The starting design is a 114-residue nanobody (VHH) modelled against an HK97 gp10 family phage protein from Gammaproteobacteria, possibly a single domain of it. All structures here are computed, and every verdict on binding is a prediction rather than a measurement.

Target: MVRKNLQTTGLNELRKKLTKLSEMPNVLDSELGSIAKQMRDTAKAMAPIEYGGLRESIKYRRVGYERNKLGQFFKGSLGQHTVYVNLNQPSRGATVAKYFFFVHEHMSVGRTGGEFQPSEYSVMNSALLGEVAGGRFMERARVKYEVQITKLLQHRADEFIKTLF

Starting design: QVQLVESGGGLVQAGGSLRLSCAASGSTSSILMMGWYRQAPGKQRELVAAIVFDGTIKYADSVKGRFTLSRDNAKNTVYLQMNSLKPEDTAVYYCNVKARGEYWGQGTQVTVSS

Predicted complex (target, then binder):
């Protein structure tokens, strides 16, 4: 590629670069938010159902408020999207905190014949939702979507780079 | 809405090293790219190195293998480690952030003596 051709980038190319830059944070925010909500729902579907508030305790939030020059808070263009567990969720006469870590870390994934496994009801319910009931549901959901997130970021970064170089 | 604080720069002999730092603050959630440009007297400003939101790093051909860009995401800070400096690297180095808009640092002089 000849350097003189690169130096002839016209006003239309600059206009394209400026437009893409201004919209890219919103596009990323929307796409990451959609994946995070799917991840939350997948984690809910993987969690055993017999623990009442456990599935309800799995939440999604977006954080990313900014201040304008007047000090007013507004939603930033690209936020932090988080799937988390509300350990204070009421459950079984106490909160989810009472049992969450033991279930998550020690219950088997699916029915294995071991001493701590999901009930047949949980497995059947999760299977109707396309998932396998059991422990480590936060981790399993995160891992399920890691490749999709990486591909999304790589794809959007490639688009962004092409508009700037 | 994005404030940039640059540090580093100075005078160094050929073959020496310098490390530039640029910290971004303010509305940092929308940052798509952080990096460095440089401008020598009488020349156009040119890209030196940039890191994009997916972690991709781009270098100008003239600095590949000698300069290393890194980022501390927790601090929204990029570092440019400049090794094996040459007199041709003498320029004002500008931190650049691309987000919803474009932001520039004040510039820091790097002078490489022969």
């Amino acid at each position: 590629m000849v350097r003189k051709n690169l130096q002839t980038t016209g006003l239309n190319e600059l206009r394209k670069k400026l437009t893409k830059l201004s919209e890219m944070p919103n596009v990323l925010d929307s796409e990451l938010g959609s994946i995070a909500k799917q991840m939350r729902d997948t984690a809910k579907a993987m969690a055993p159902i017999e623990y009442g508030g456990l599935r309800e305790s799995i939440k999604y939030r977006r954080v990313g408020y900014e201040r304008n020059k007047l000090g007013q808070f507004f939603k930033g263009s690209l936020g932090q999207h988080t799937v988390y567990v509300n350990l204070n969720q009421p459950s079984r006469g106490a909160t989810v905190a009472k049992y969450f870590f033991f279930v998550h870390e020690h219950m088997s994934v699916g029915r294995t014949g071991g001493e701590f496994q999901p009930s047949e009801y949980s497995v059947m319910n999760s299977a109707l939702l396309g998932e396998v009931a059991g422990g480590r549901f936060m981790e399993r959901a995160r891992v399920k979507y890691e490749v999709q997130i990486t591909k999304l970021l790589q794809h959007r970064a490639d688009e962004f780079i092409k508009t700037l170089f | 809405q994005v404030q940039l604080v640059e540090s580093g720069g100075g005078l160094v002999q050929a073959g020496g090293s310098l490390r530039l730092s640029c910290a971004a603050s303010g509305s940092t959630s929308s940052i798509l790219m952080m990096g460095w440009y440089r401008q020598a007297p009488g020349k156009q400003r040119e890209l030196v190195a940039a890191i994009v939101f997916d972690g991709t790093i781009k270098y100008a051909d003239s600095v590949k293998g000698r300069f290393t860009l890194s980022r501390d995401n927790a601090k929204n800070t990029v570092y440019l480690q400049m090794n094996s400096l040459k007199p041709e690297d003498t320029a004002v180095y500008y931190c650049n952030v691309k987000a919803r808009g474009e932001y520039w640092g004040q510039g820091t002089q790097v002078t490489v003596s022969s």

Numbering runs sequentially along each chain, without an antibody scheme. The binder sits across a largely hydrophobic, helical face. In CDR2, F53 lies against target L28, L153, R156, A157 and F160, with binder V52, D54, T56 and K58 nearby along the target helix. Binder L32 and M33 in CDR1 and K98 in CDR3 also meet target F160, while framework L47 rests on target F165. Around the edge, binder S27 touches target E66, and hydrogen bonds run from binder S29 and S30 to the backbone of target L78, and from binder R100 to that of target S22.

Each step mutates the parent sequence, meaning the best design so far, and is compared with it.

## Step 1: F53M

The F53M variant is one to drop, as it is predicted to bind far worse. The parent's ring lies among target L28, L153, R156, A157 and F160, and with methionine the binder has no reliable placement. Methionine is also hydrophobic, so this patch probably needs the breadth and rigidity of the ring as well.

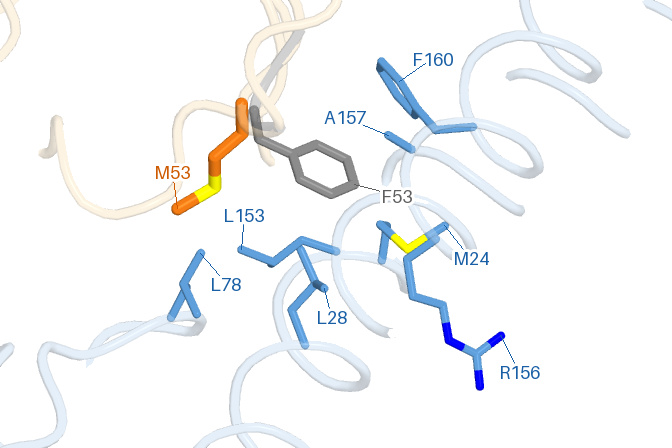
F53M overlaid on the parent's pose near target L28, L153 and F160, with the old side chain gray, the new one orange and target residues blue. Dashes in these pictures mark polar contacts in a single prediction; the text follows the consensus of the predictions, so the two can differ.

## Step 2: S29N/K98L

What S29N/K98L does is sharply reduce predicted binding. In the parent, S29 hydrogen-bonds to the backbone of target L78, and K98 lies along target L21, F160 and L164. The variant finds no dependable pose. Leucine might seem suited to those neighbours, but it lacks lysine's reach and charge. Either mutation could be responsible.

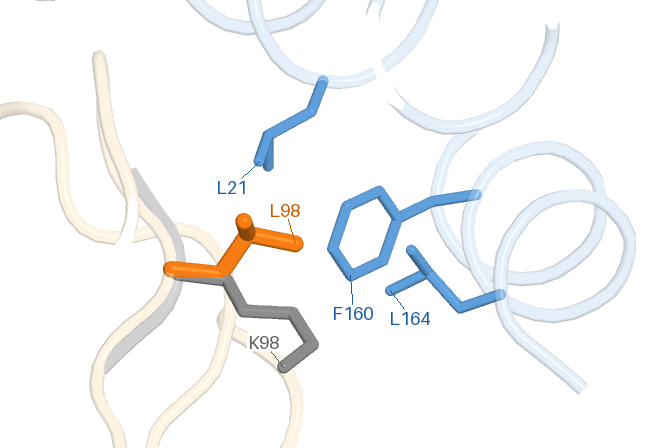
K98L overlaid on the parent's pose, with target L21, F160 and L164.

## Step 3: L32M/R100K

The modelled interaction between the target and the L32M/R100K variant benefits, and this becomes the parent sequence. M32 keeps leucine's contacts with target M24, P25 and F160 and adds L28, plausibly because an unbranched chain reaches further. K100 gives up the backbone bond to target S22 and only grazes S22, P25, N26 and S77. Binder V52 also leaves target F160, and binder K98 leaves target L21. Better packing at 32 could explain the gain, but the mutations arrive together.

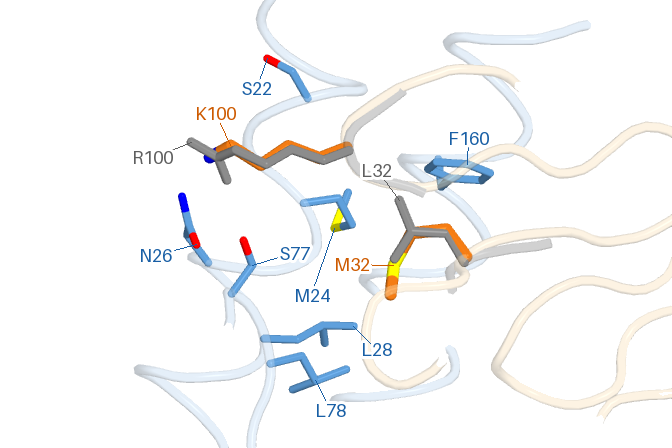
L32M and R100K, with target S22, M24, N26, L28 and F160.

## Step 4: M32L/K100Y

What M32L/K100Y produces is much weaker predicted binding. It removes the methionine that reaches target L28 and the lysine near target S22 and N26, and no convincing complex forms. Since the starting design holds a pose with L32, suspicion falls on the bulky, uncharged tyrosine at this polar edge.

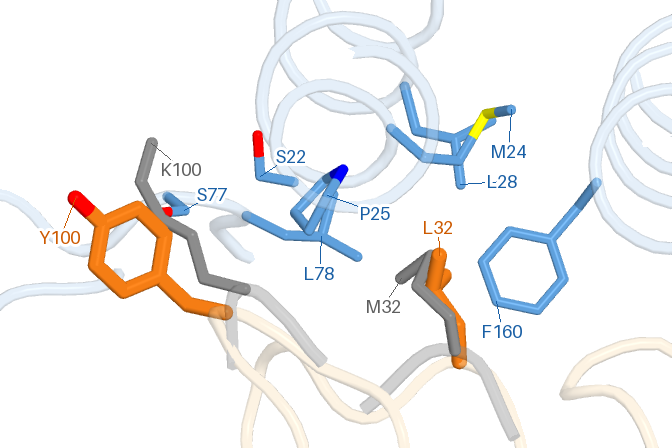
M32L and K100Y overlaid on the parent's pose, with target S22, P25, L28 and F160.

## Step 5: S27E/S29E

After S27E/S29E, the expected affinity is far lower. The parent's CDR1 serines hydrogen-bond to target E66 and the L78 backbone, while the variant cannot be placed with confidence. Bringing two negative charges close to target E66 probably causes repulsion.

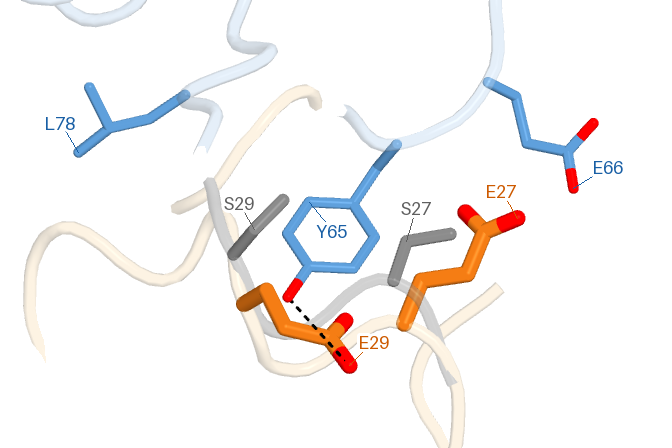
S27E and S29E, with target Y65, E66 and L78.

## Step 6: D54R/K100S

The D54R/K100S variant is set aside, with much poorer predicted binding and no settled pose. In the parent, D54 rests against target L153 and A157, and K100 brushes the polar edge. Arginine brings bulk and a reversed charge near target R156, which may be unfavourable, but this pair alone cannot separate that from the loss of lysine.

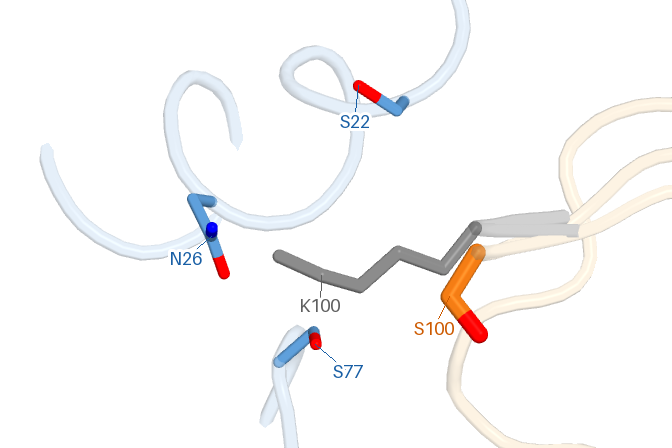
K100S overlaid on the parent's pose, with target S22, N26 and S77.

## Step 7: K100S

On its own, K100S reduces predicted binding. Serine trades lysine's glancing contacts for a hydrogen bond to target S77, and binder S27 gains packing against target E66. However, binder M32 loses target L28 and binder F53 loses target M24, so the new bond apparently does not pay for looser hydrophobic packing. The drop is milder than in step 6, which implicates D54R in the further damage there.

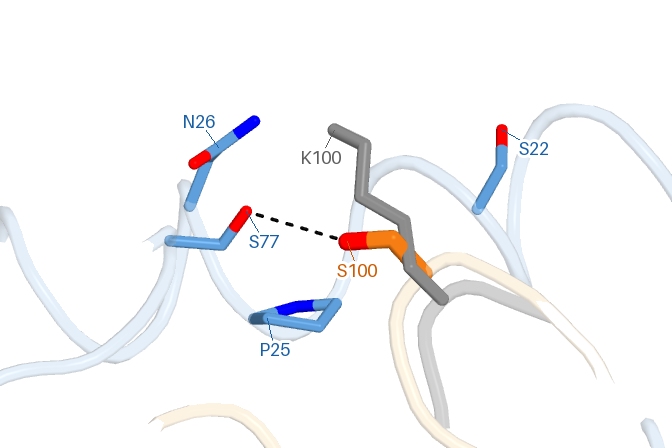
K100S, with target S22, P25, N26 and S77.

## Step 8: S27Y/F53A

The computed interaction between the target and the S27Y/F53A variant suffers badly, and no credible pose remains. Tyrosine replaces the serine bonded to target E66, and alanine strips away the ring that now spans target M24, L28, L153, R156, A157 and F160. Given step 1, losing the ring is probably enough to explain this, so little is learned about Y27.

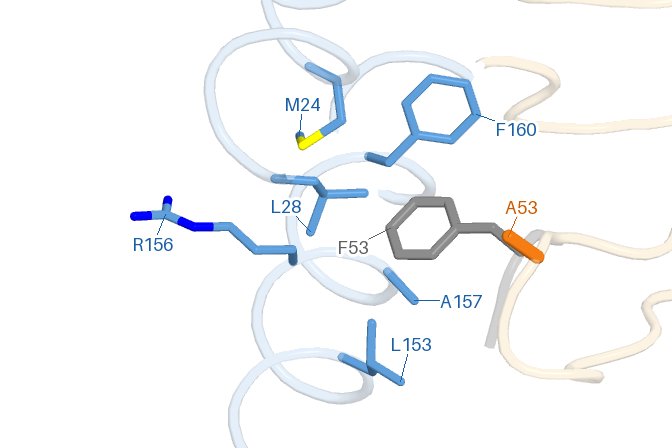
F53A overlaid on the parent's pose, with target M24, L28, L153 and F160.

## Step 9: S29N/S30A

S29N/S30A produces tighter predicted binding and joins L32M/R100K in the parent sequence. N29 loses the backbone bond to target L78 and only skims E66 and L78. A30 sits against target P25, as S30 does in the parent. A methyl group may suit the proline ring better than a hydroxyl, but the contacts do not really explain the gain. Since N29 is tolerated here, K98L becomes the likelier culprit in step 2.

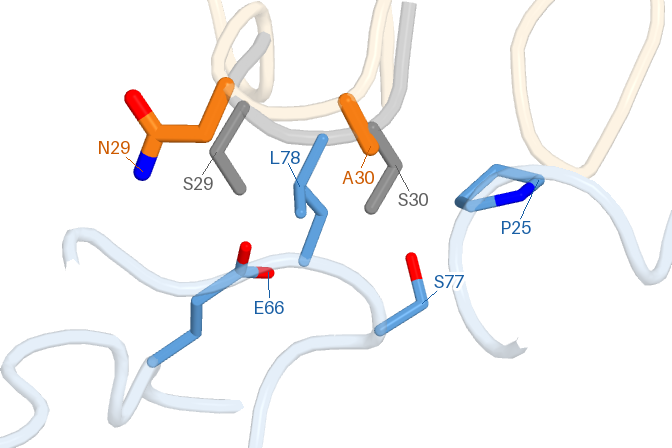
S29N and S30A, with target P25, E66, S77 and L78.

## Step 10: A30S/M32L

After A30S/M32L, which restores two starting residues, the modelled affinity is lower. S30 still meets target P25, but L32 falls short of target L28. Binder F53 loses target M24, while binder V52 regains target F160. As in step 7, losing the L28 and M24 contacts goes with a poorer result. This supports the A30 and M32 pair without apportioning credit.

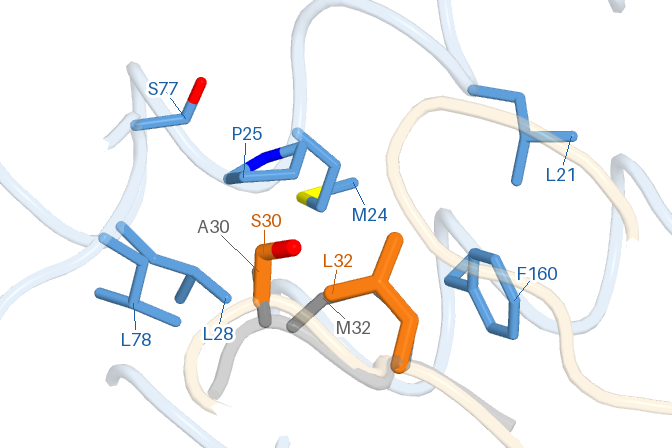
A30S and M32L, with target M24, P25, L28 and F160.

## Step 11: V52A/D54L

The V52A/D54L variant is discarded, being predicted to bind far less well. The parent's V52 touches target A157 and I161, and its D54 touches L153 and A157. The variant has no trustworthy pose. Alanine may leave a gap against the helix, or leucine may disturb the CDR2 turn that presents F53.

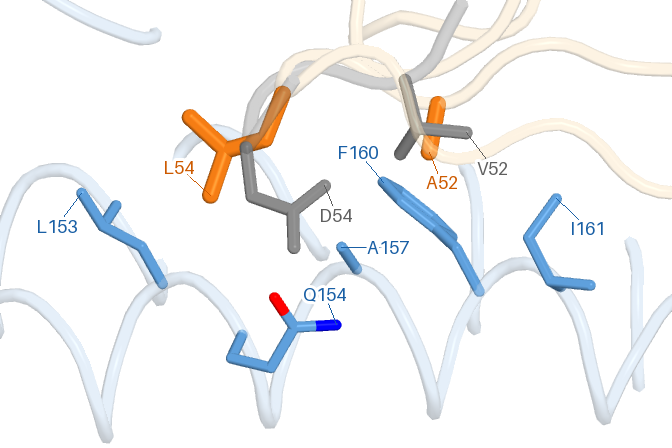
V52A and D54L, with target L153, A157, F160 and I161.

## Step 12: S27I/N29H

What S27I/N29H does is lower predicted binding. I27 makes no lasting contact, whereas serine at least grazes target E66. H29 goes from asparagine's faint contacts to packing and hydrogen bonding with E66. Meanwhile binder A30 shifts from target P25 to L78, and binder M32 loses target L28. The new bond seems to come at the cost of CDR1's fit on the hydrophobic face.

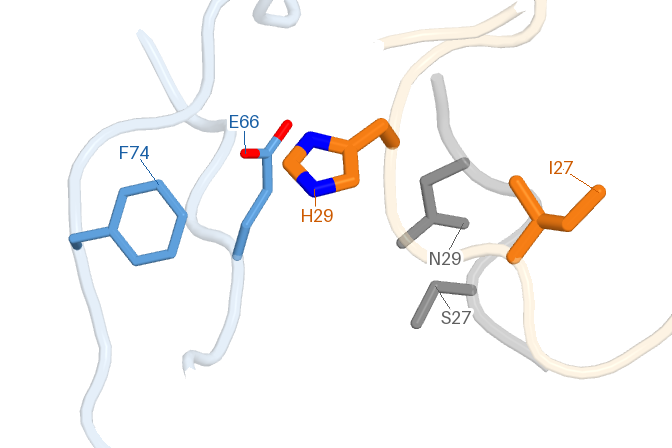
S27I and N29H, with the old binder laid onto the new pose near target E66 and F74.

## Step 13: F53Q/K98D

The predicted interaction with the F53Q/K98D variant suffers severely, leaving its placement unresolved. Glutamine puts an amide in the hydrophobic patch the ring occupies. Aspartate puts a short, charged side chain where lysine's hydrocarbon stem lies on target F160 and L164. Both look ill suited, and either might suffice.

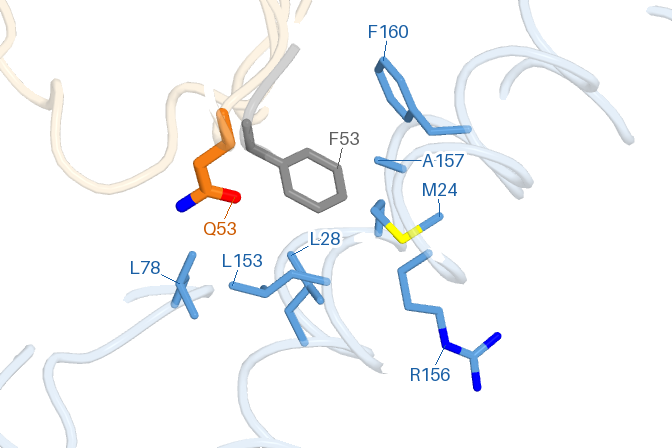
F53Q overlaid on the parent's pose, with target L28, L153, A157 and F160.

## Step 14: A30N/V52L

A30N/V52L produces far weaker computed binding, without a reliable pose. It enlarges two small residues, A30 against target P25 and V52 against target A157 and I161. Crowding is plausible at either site. Valine's branching close to the backbone may also matter, as neither alanine nor leucine has it, though both are tried only in pairs.

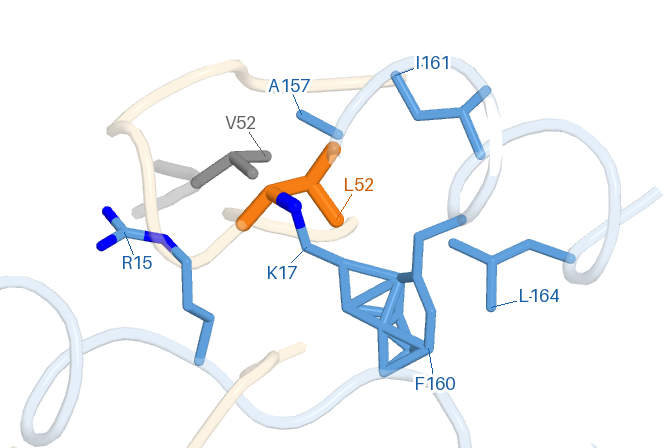
V52L, with target R15, K17, A157, F160, I161 and L164.

## Step 15: A30P/D54P

After A30P/D54P, the predicted affinity is much lower. The parent's contacts from A30 to target P25 and from D54 to target L153 and A157 give way to an uncertain pose. Proline restricts the backbone and removes its amide hydrogen, so either CDR1 or CDR2 may be distorted.

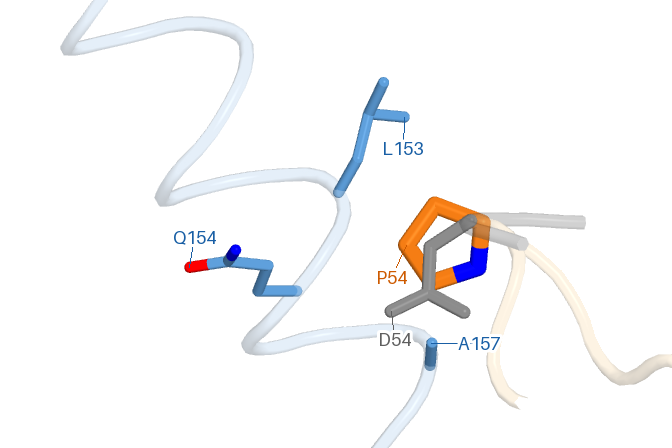
D54P overlaid on the parent's pose, with target L153, Q154 and A157.

## Step 16: N29R

The N29R variant is a keeper, predicted to bind better, and becomes the parent sequence. Where asparagine only skims target E66 and L78, arginine lies along L78, G79 and Q80. This single mutation earns the credit, probably because its long side chain covers more surface. The nearby E66 may favour a positive charge, but no salt bridge to it appears.

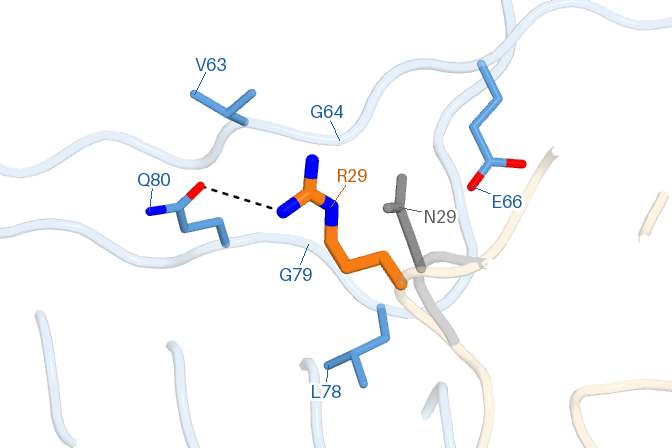
N29R, with target E66, L78, G79 and Q80.

## Step 17: M33Y/K100L

What M33Y/K100L does is cut predicted binding steeply, leaving no secure pose. In the current parent, M33 rests on target F160, L164 and F165, and K100 forms a salt bridge with target E23 and a hydrogen bond to N26. Leucine can make neither polar interaction, and a rigid tyrosine may not fit where methionine bends into place.

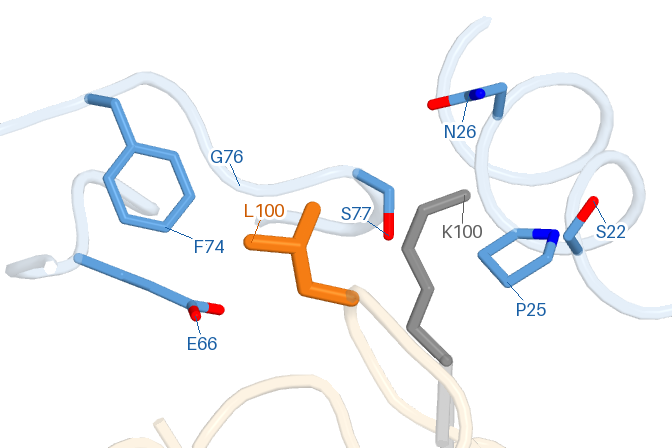
K100L, with target S22, P25, N26 and S77.

## Step 18: D54V/K58V

The modelled interaction between the target and the D54V/K58V variant suffers. Both valines keep their predecessors' partners, target L153 and A157 for position 54, and I161 and F165 for position 58. Elsewhere, binder M33 loses target L164 and F165, and binder V52 trades target A157 for F160. The more hydrophobic pair appears to shift the binder without improving its fit.

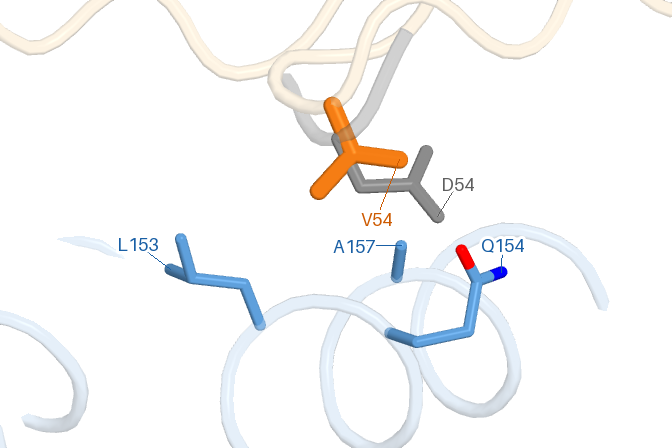
D54V, with target L153, Q154 and A157.

## The resulting design

The best design overall comes from step 16 and carries S29R/S30A/L32M/R100K. It is predicted to bind far better than the starting design, with a confidently modelled interface.

Final design: QVQLVESGGGLVQAGGSLRLSCAASGSTRAIMMMGWYRQAPGKQRELVAAIVFDGTIKYADSVKGRFTLSRDNAKNTVYLQMNSLKPEDTAVYYCNVKAKGEYWGQGTQVTVSS

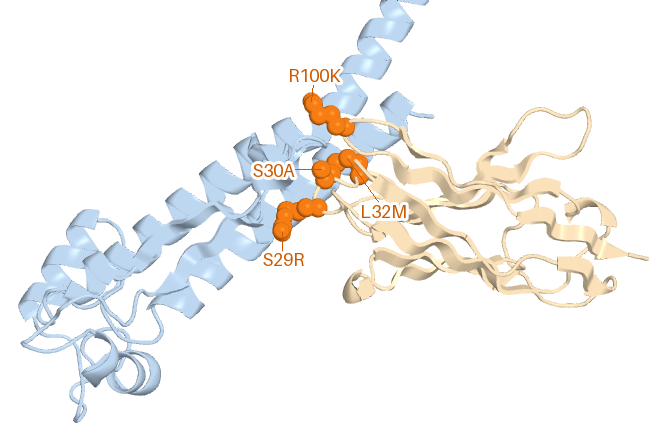
The whole final complex, with the target pale blue, the binder pale orange and side chains that differ from the start as orange spheres.

## What the target wants

The predictions favour a close hydrophobic fit around target M24, L28, A157 and F160. Binder position 53 prefers phenylalanine's broad ring, and even methionine is a poor substitute. Flexible methionines suit 32, reaching target L28, and 33, meeting F160, L164 and F165. Small residues appear to suit 30 and 52, with alanine on target P25 and valine on A157 and I161. Binder D54, K58 and K98 are worth retaining, although their replacements are tested only in pairs. Binder L47 and T56 also make contact but are never varied.

At the edges, the models favour long, positive side chains: arginine at 29 along target L78 to Q80, and lysine at 100 near target E23 and N26. Serine at 27 offers a hydrogen bond to target E66.

The predictions argue against removing the ring at 53, placing a pair of acidic residues near target E66, introducing prolines at 30 and 54 together, or swapping the interface lysines for hydrophobic residues. A new peripheral hydrogen bond is also a poor trade when it costs packing against target L28.